# Side-chain swaps in a minibinder against a Streptomyces protein

The target was the primase C-terminal 1 domain-containing protein from Streptomyces.

Target sequence: MIAPPPRTHRATTRPHHQGQGLIHFVLSAREGQRNTRLFWAACRAYENGLGDTLTEALASAAIRTGLPEHEARATIQSAARLTAG

Starting binder sequence: SAIRELFSLLRSVSADDVERVGEIAVSIADLLRNDESFREALDLLEEYIDSEDGDREIAKSVYYAIMQAMNKKLGENASPEIRRRLAELKRRLA

Computed backbone of the complex, before any changes:
Amino acid sequence: MIAPPPRTHRATTRPHHQGQGLIHFVLSAREGQRNTRLFWAACRAYENGLGDTLTEALASAAIRTGLPEHEARATIQSAARLTAG
Amino acid sequence: SAIRELFSLLRSVSADDVERVGEIAVSIADLLRNDESFREALDLLEEYIDSEDGDREIAKSVYYAIMQAMNKKLGENASPEIRRRLAELKRRLA
């Protein structure tokens, strides 16, 4: 178990924390932003090597906010294509 | 301009703060409406990348938001200049 960080500042770059931040970013989408936030978060996930694992969670989060499932899948595919370069 | 102010904010944000970076990137994209605003954003992104404070991960994050905005708001009406500059940025940031 890793000792807790000092009280005054907590800095972490661990992939688990980035993944939770991306999921929260998608979950906090306002109406009209659901697709945009999912696309952006998926691009970040693919760029960081977290592709298929994290993008399933991101799509589920977007669907919970009201994004149609077929649109969520298309958006993930578009992000995969953009980042595959 | 509002776009310039948002780019200024990026200089004080940690690349690890993905929610903050995402909020700023989406805010920039929300302001992009026509060729003029896209050109301004591309000018500012290029300045950001070339600056001593430029962060590659943050630059990629803004690039994704601009690319999505172009596809959604301009589509086939996007000028050849904007398309070429985005393609060039993709290669620079790869």
């Amino acid at each position: 178990m890793i000792a807790p960080p000092p009280r005054t500042h907590r800095a972490t770059t661990r992939p688990h924390h980035q993944g939770q931040g991306l999921i929260h970013f998608v979950l906090s989408a306002r109406e009209g932003q659901r697709n945009t936030r999912l696309f952006w978060a998926a691009c970040r996930a693919y760029e960081n090597g977290l592709g298929d694992t994290l993008t399933e969670a991101l799509a589920s989060a977007a669907i919970r906010t009201g994004l149609p499932e077929h649109e969520a899948r298309a958006t993930i595919q578009s992000a995969a294509r953009l980042t595959a370069g | 301009s509002a776009i310039r102010e948002l780019f200024s904010l990026l200089r004080s944000v940690s690349a690890d703060d993905v929610e903050r970076v995402g909020e700023i990137a989406v805010s920039i994209a929300d302001l992009l409406r026509n060729d003029e605003s896209f050109r301004e954003a591309l000018d500012l992104l290029e300045e950001y990348i070339d600056s001593e404070d430029g962060d590659r991960e943050i630059a990629k994050s803004v690039y994704y938001a601009i690319m999505q905005a172009m596809n959604k708001k301009l589509g086939e009406n996007a000028s050849p200049e904007i398309r070429r500059r985005l393609a060039e940025l993709k290669r620079r940031l790869a």

All structures and outcomes below were computational predictions, not laboratory measurements.

## Trial 1

The binder swaps p.Val26Leu + p.Ser61Glu gave a large predicted loss against the starting design, which remained the reference. Val26, on binder helix 2, had rested against target Thr36, while Ser61, on helix 4, had lain against target Trp40 and hydrogen-bonded to target Arg44. The variant could not be placed reliably. Glutamate may have been too long for the serine's niche, but neither swap was tested alone.

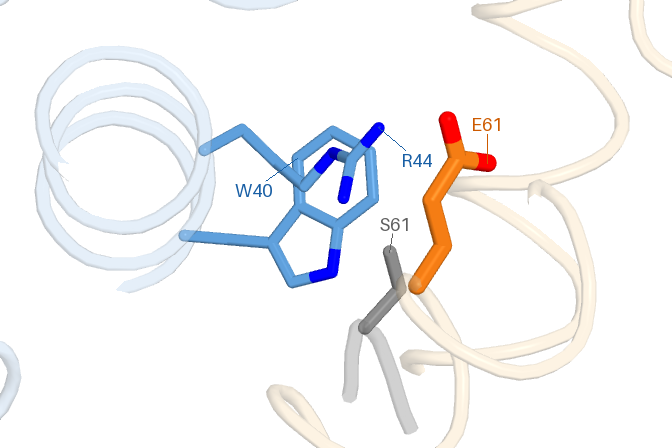
The p.Ser61Glu swap, with the old side chain in gray, the new one in orange, and target Trp40 and Arg44 in blue. Here and below, any dashes link polar atoms that lie close in one sampled model; the text goes by what most predictions agree on, which may be fewer bonds.

## Trial 2

With p.Met67Tyr, predicted binding was stronger, and the variant became the reference. On helix 4, methionine had reached only target Leu82, whereas tyrosine also met target Phe39. Binder Lys90 additionally came against target Gly85. The broad aromatic ring probably covered the hydrophobic patch more fully than the slender methionine had.

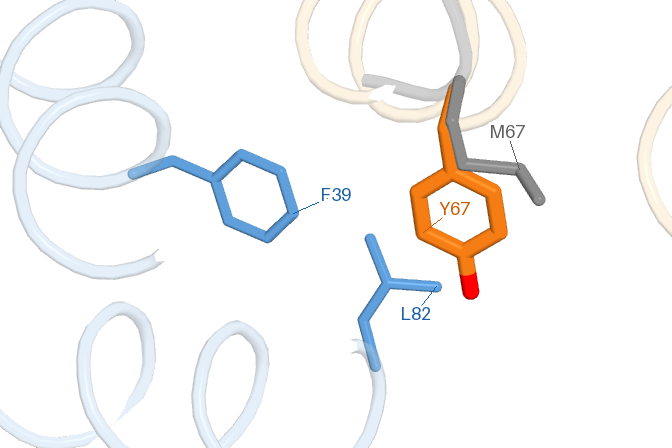
The p.Met67Tyr swap beside target Phe39 and Leu82.

## Trial 3

The pair p.Tyr63Phe + p.Tyr64Ile was disfavored by the calculation and was dropped. On helix 4, position 63 lost its hold on target Leu82. Tyr64 had touched target Cys43, Leu82 and Thr83 and hydrogen-bonded to target Glu47; isoleucine instead lay against target Phe39, Trp40 and Cys43. Both swaps removed a hydroxyl, and either could have contributed to the loss.

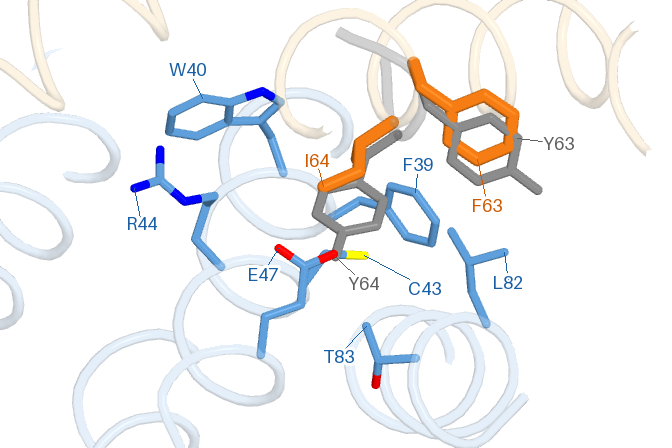
The p.Tyr63Phe + p.Tyr64Ile swaps among target Phe39, Trp40, Cys43, Glu47 and Leu82.

## Trial 4

After p.Val21Leu + p.Gly22Asp, the modelled interaction became much weaker, and the reference stood. On helix 2, Val21 had leaned on target Trp40, and Gly22 had grazed target Phe25 and Trp40. No dependable bound arrangement emerged. A carboxylate pressed against those rings would plausibly be costly, although the larger leucine may also have interfered.

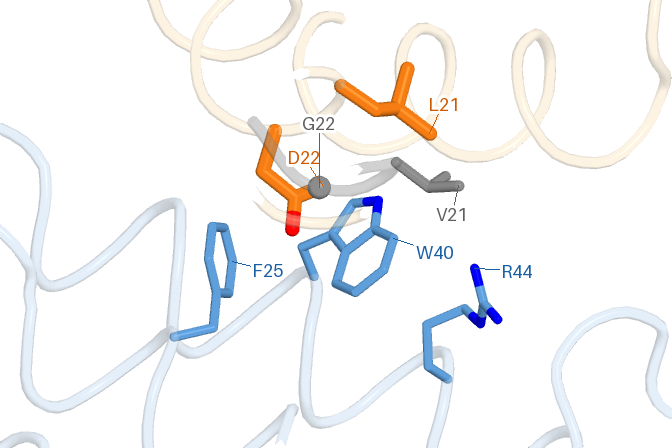
The p.Val21Leu + p.Gly22Asp swaps with target Phe25, Trp40 and Arg44.

## Trial 5

The p.Leu42Phe swap left predicted binding essentially unchanged and was not retained. Neither side chain at this helix 3 position made lasting contact with the target. Contacts around binder Val18, Val21 and Val26 were reshuffled without apparent net effect.

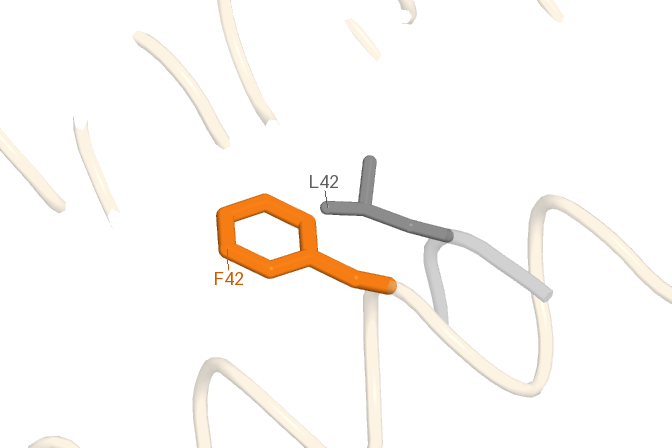
The p.Leu42Phe swap, with no target residue near enough to be drawn.

## Trial 6

A large predicted loss followed p.Tyr64Arg, so tyrosine stayed. Arginine kept contact with target Cys43 and formed a salt bridge to target Glu47, but gave up target Leu82 and Thr83. Charge pairing apparently could not replace an aromatic ring in this partly hydrophobic site.

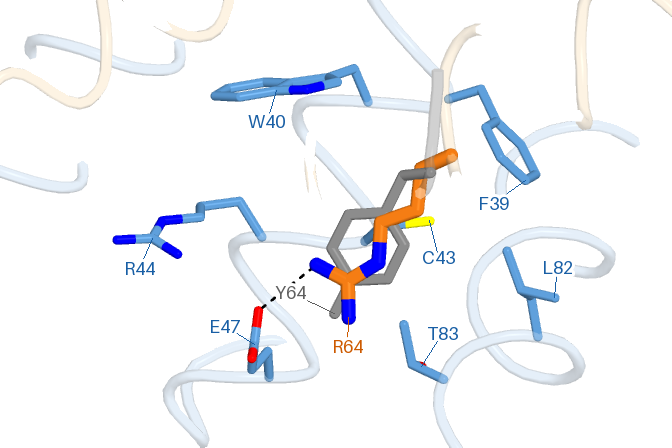
The p.Tyr64Arg swap among target Cys43, Glu47, Leu82 and Thr83.

## Trial 7

The calculation strongly disfavored p.Asp16His + p.Gly22Tyr, and neither swap was kept. In a binder loop, Asp16 had lacked a stable partner, and histidine only brushed target Arg10. Tyr22 reached target Phe25, Gln33, Thr36 and Arg37, hydrogen-bonding to the threonine. However, the binder shifted, and its Val18 left target Gly21 and Leu22. The bulky ring probably won its contacts by displacing helix 2.

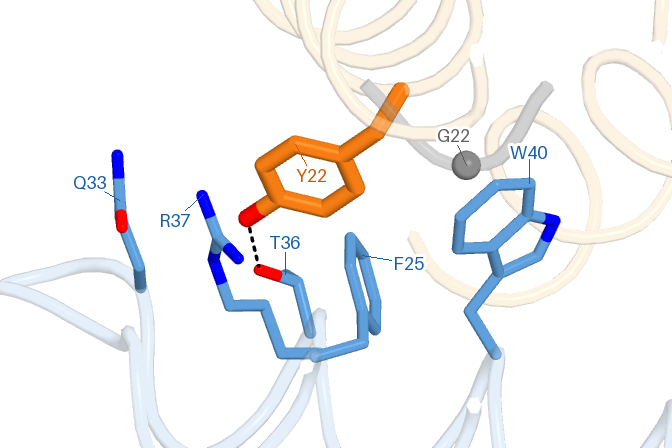
The p.Gly22Tyr swap with target Phe25, Gln33, Thr36, Arg37 and Trp40.

## Trial 8

Together, p.Ala15Ser + p.Gln68Tyr produced a predicted gain, and both entered the reference. Loop position 15 only skimmed target Arg44, before and after. On helix 4, Gln68 had hydrogen-bonded to target Asn35 and touched target Phe39; tyrosine lost that bond but lay across both residues and target Thr36. Elsewhere, binder Asp30 gained a hydrogen bond to target Gln33, while binder Lys72 lost one to target Thr36. Wider packing by the ring seemed the likelier cause, though it was not isolated.

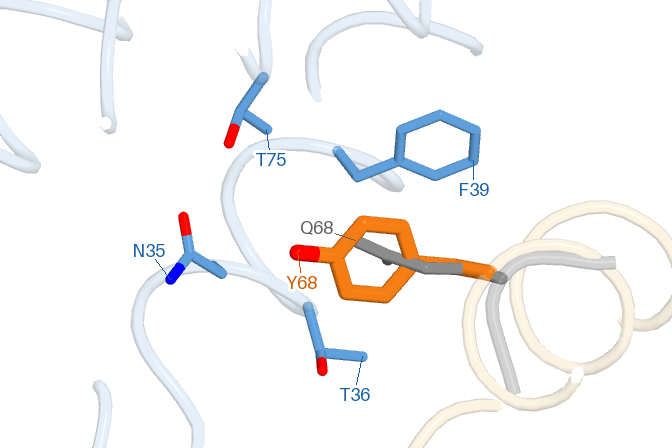
The p.Gln68Tyr swap beside target Asn35, Thr36, Phe39 and Thr75.

## Trial 9

Predicted binding was far weaker with p.Gly22Leu + p.Tyr64Leu, and the pair was discarded. The complex was too uncertain for new contacts to be read. Leucine added bulk where binder Gly22 had approached target Phe25 and Trp40, and at position 64 it could not hydrogen-bond to target Glu47. Either change might have been responsible.

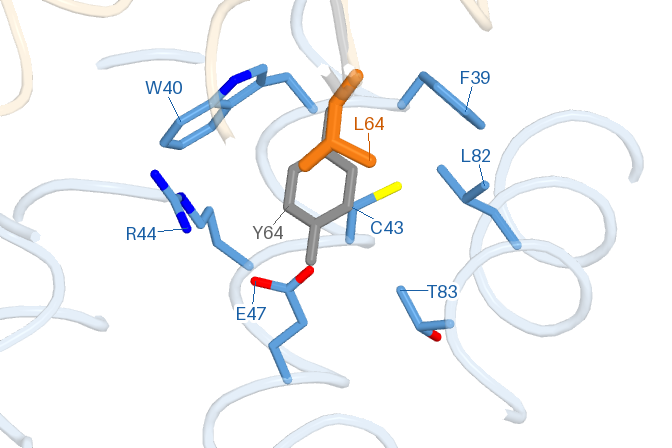
The p.Tyr64Leu swap among target Cys43, Glu47, Leu82 and Thr83.

## Trial 10

The modelled interaction got weaker with p.Tyr67Met + p.Lys90Arg, leaving the reference in place. Restoring methionine preserved contact with target Leu82 but forfeited target Phe39. On helix 5, Lys90 had touched target Leu82; arginine also hydrogen-bonded to that residue's backbone and reached target Gly85. In light of trial 2, these additions probably failed to offset the missing ring.

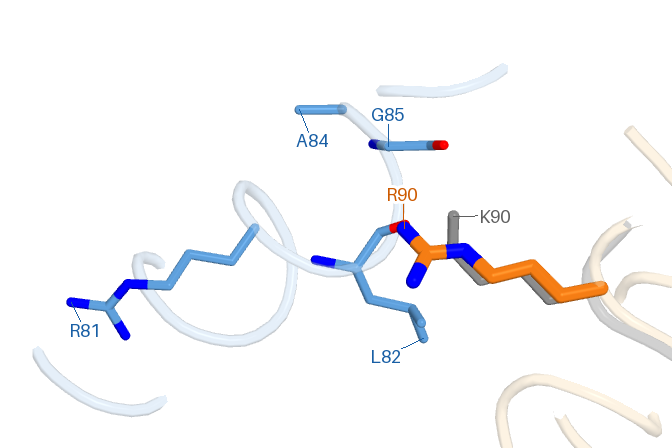
The p.Lys90Arg swap near target Arg81, Leu82, Ala84 and Gly85.

## Trial 11

The p.Ser15Gln swap was about neutral in the calculation and was not adopted. Like serine, glutamine made only glancing contact with target Arg44, suggesting that this loop position contributed little.

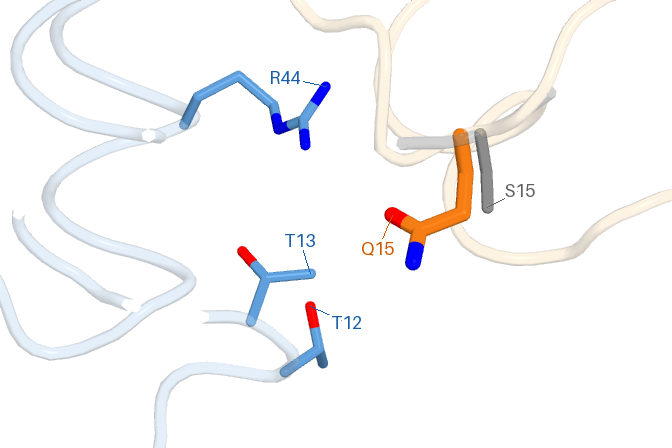
The p.Ser15Gln swap near target Thr12, Thr13 and Arg44.

## Trial 12

Introducing p.Tyr67Ile + p.Lys90Val brought a predicted loss, and the reference was kept. Ile67 touched target Leu82 but missed target Phe39. Valine did not sustain the lysine's contact with target Leu82, and binder Tyr63 also lost that partner. The short, branched side chains seemed to lack the necessary reach, although their separate effects were unresolved.

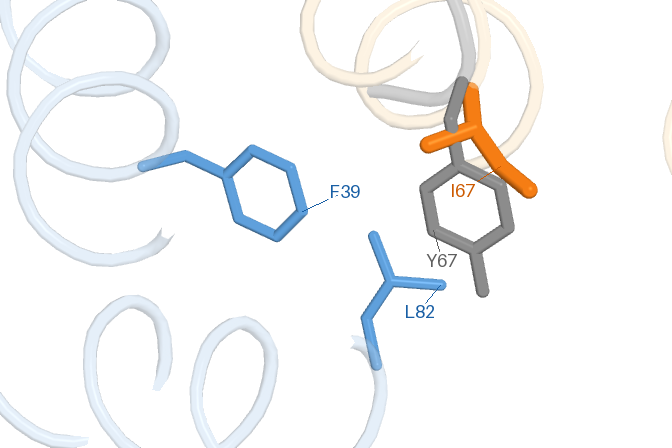
The p.Tyr67Ile swap beside target Phe39 and Leu82.

## Trial 13

On its own, p.Gly22Asn made predicted binding much weaker, so glycine was retained. Glycine had sat at the edge of target Phe25 and Trp40, whereas the asparagine variant found no reliable placement. This single swap suggested that helix 2 had little room for a side chain there, consistent with the paired trials involving aspartate, tyrosine and leucine.

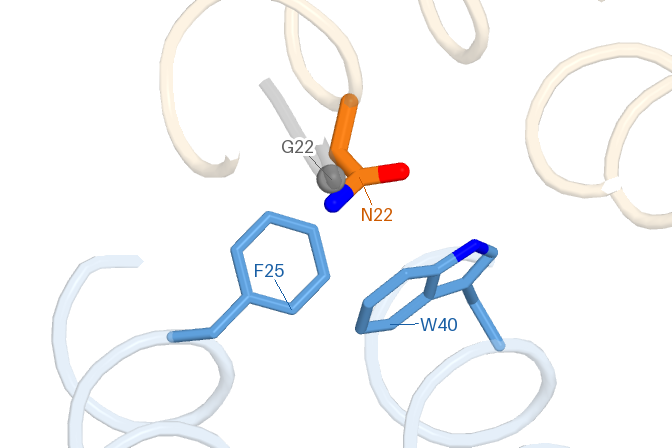
The p.Gly22Asn swap beside target Phe25 and Trp40.

## Trial 14

With p.Lys72Met, the modelled interaction stayed about level, and the reference did not change. The helix 4 lysine had only skirted target Gly32, Asn35 and Thr36, and methionine had no persistent partner. With its hydrogen bond already gone since trial 8, the position probably had little left to lose.

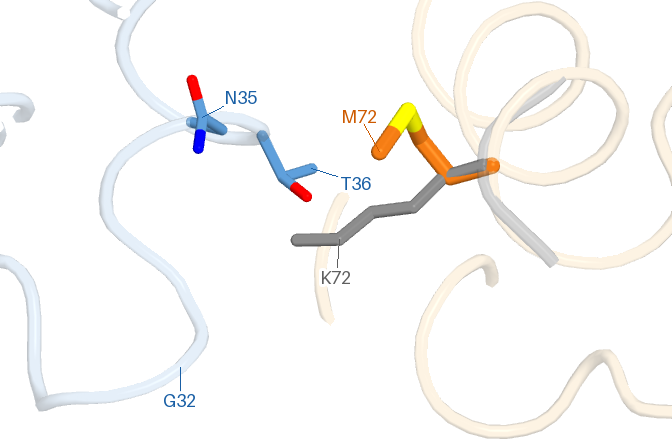
The p.Lys72Met swap near target Gly32, Asn35 and Thr36.

## Trial 15

The combination p.Glu23Asp + p.Tyr64Arg caused a large predicted loss and was set aside. On helix 2, the shorter Asp23 kept the salt bridge to target Arg37 but lost target Phe25. Arg64 touched target Cys43 and Leu82 and paired with target Glu47. That glutamate, however, lost its bridge to binder Lys60 and lay near the like charge of binder Glu57. Given trial 6, the arginine alone could have accounted for the outcome.

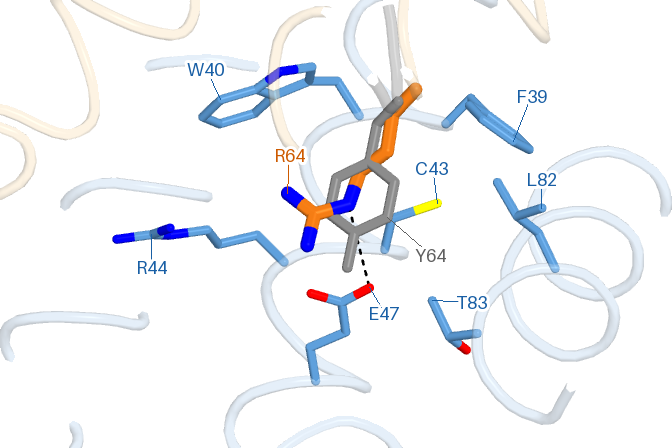
The p.Tyr64Arg swap with target Cys43, Arg44, Glu47, Leu82 and Thr83.

## Trial 16

Predicted binding was weaker after p.Val26His + p.Tyr67Met, and neither swap was carried forward. Val26 had contacted target Phe25, Gln33 and Thr36; histidine exchanged the glutamine for target Trp40 and hydrogen-bonded to the threonine. Met67 again missed target Phe39, and binder Asp30 lost its bond to target Gln33. Removal of the tyrosine plausibly explained the loss, leaving the histidine's own effect unknown.

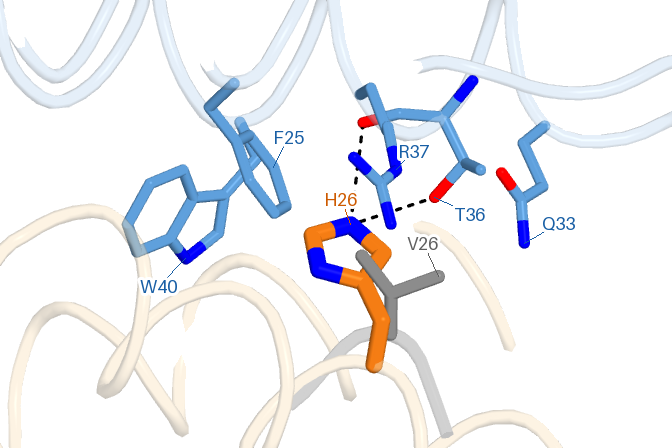
The p.Val26His swap among target Phe25, Gln33, Thr36, Arg37 and Trp40.

## Trial 17

The pair p.Ala29Ser + p.Glu57Gln was favored by the calculation and joined the reference. On helix 2, Ser29 lightly touched target Thr36, where alanine had made no regular contact. On helix 4, Glu57 had merely grazed target His9, whereas glutamine lay against target Arg44 and hydrogen-bonded to target Asn48. A neutral amide may have settled more readily near acidic target Glu47, but the swaps were not separated.

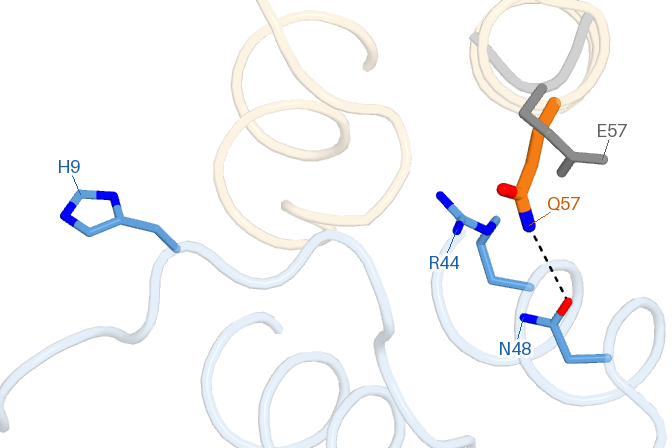
The p.Glu57Gln swap with target His9, Arg44 and Asn48.

## Final design and the target's preferences

The best design carried p.Ala15Ser + p.Ala29Ser + p.Glu57Gln + p.Met67Tyr + p.Gln68Tyr. Its predicted binding was far stronger than that of the starting design, and its interface was modelled with confidence.

Final binder sequence: SAIRELFSLLRSVSSDDVERVGEIAVSISDLLRNDESFREALDLLEEYIDSEDGDRQIAKSVYYAIYYAMNKKLGENASPEIRRRLAELKRRLA

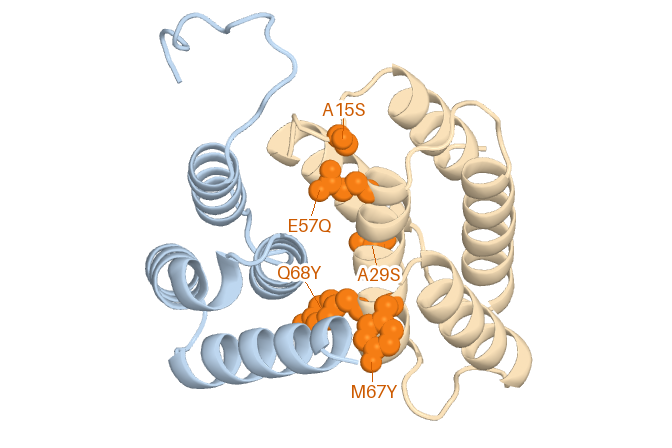
The final complex, with the target in pale blue, the binder in pale orange, and side chains differing from the start as orange spheres.

The predictions favored aromatic side chains along binder helix 4. Tyr64 combined packing with a hydrogen bond to target Glu47, Tyr67 spanned target Phe39 and Leu82, and Tyr68 covered target Asn35, Thr36 and Phe39. Of the retained swaps, only p.Met67Tyr was shown to give a predicted gain alone. Polar residues completed this face, with Gln57 bonding to target Asn48, Lys60 to target Glu47, and the small Ser61 to target Trp40 and Arg44.

On binder helix 2, the calculations favored a close fit around Gly22. The small hydrophobic residues Val18, Val21, Ala25 and Val26 met the target surface around Leu22, Phe25 and Trp40, while binder Glu23 paired with target Arg37.

The predictions argued against adding a side chain at binder position 22, replacing Tyr64 with arginine, or exchanging Tyr67 for methionine. Aliphatic residues at position 64, isoleucine at 67 and glutamate at 61 were also suspect, though seen only in paired swaps. The single swaps at peripheral positions 15, 42 and 72 made little difference, and new hydrogen bonds or salt bridges did not make up for losing a central aromatic ring.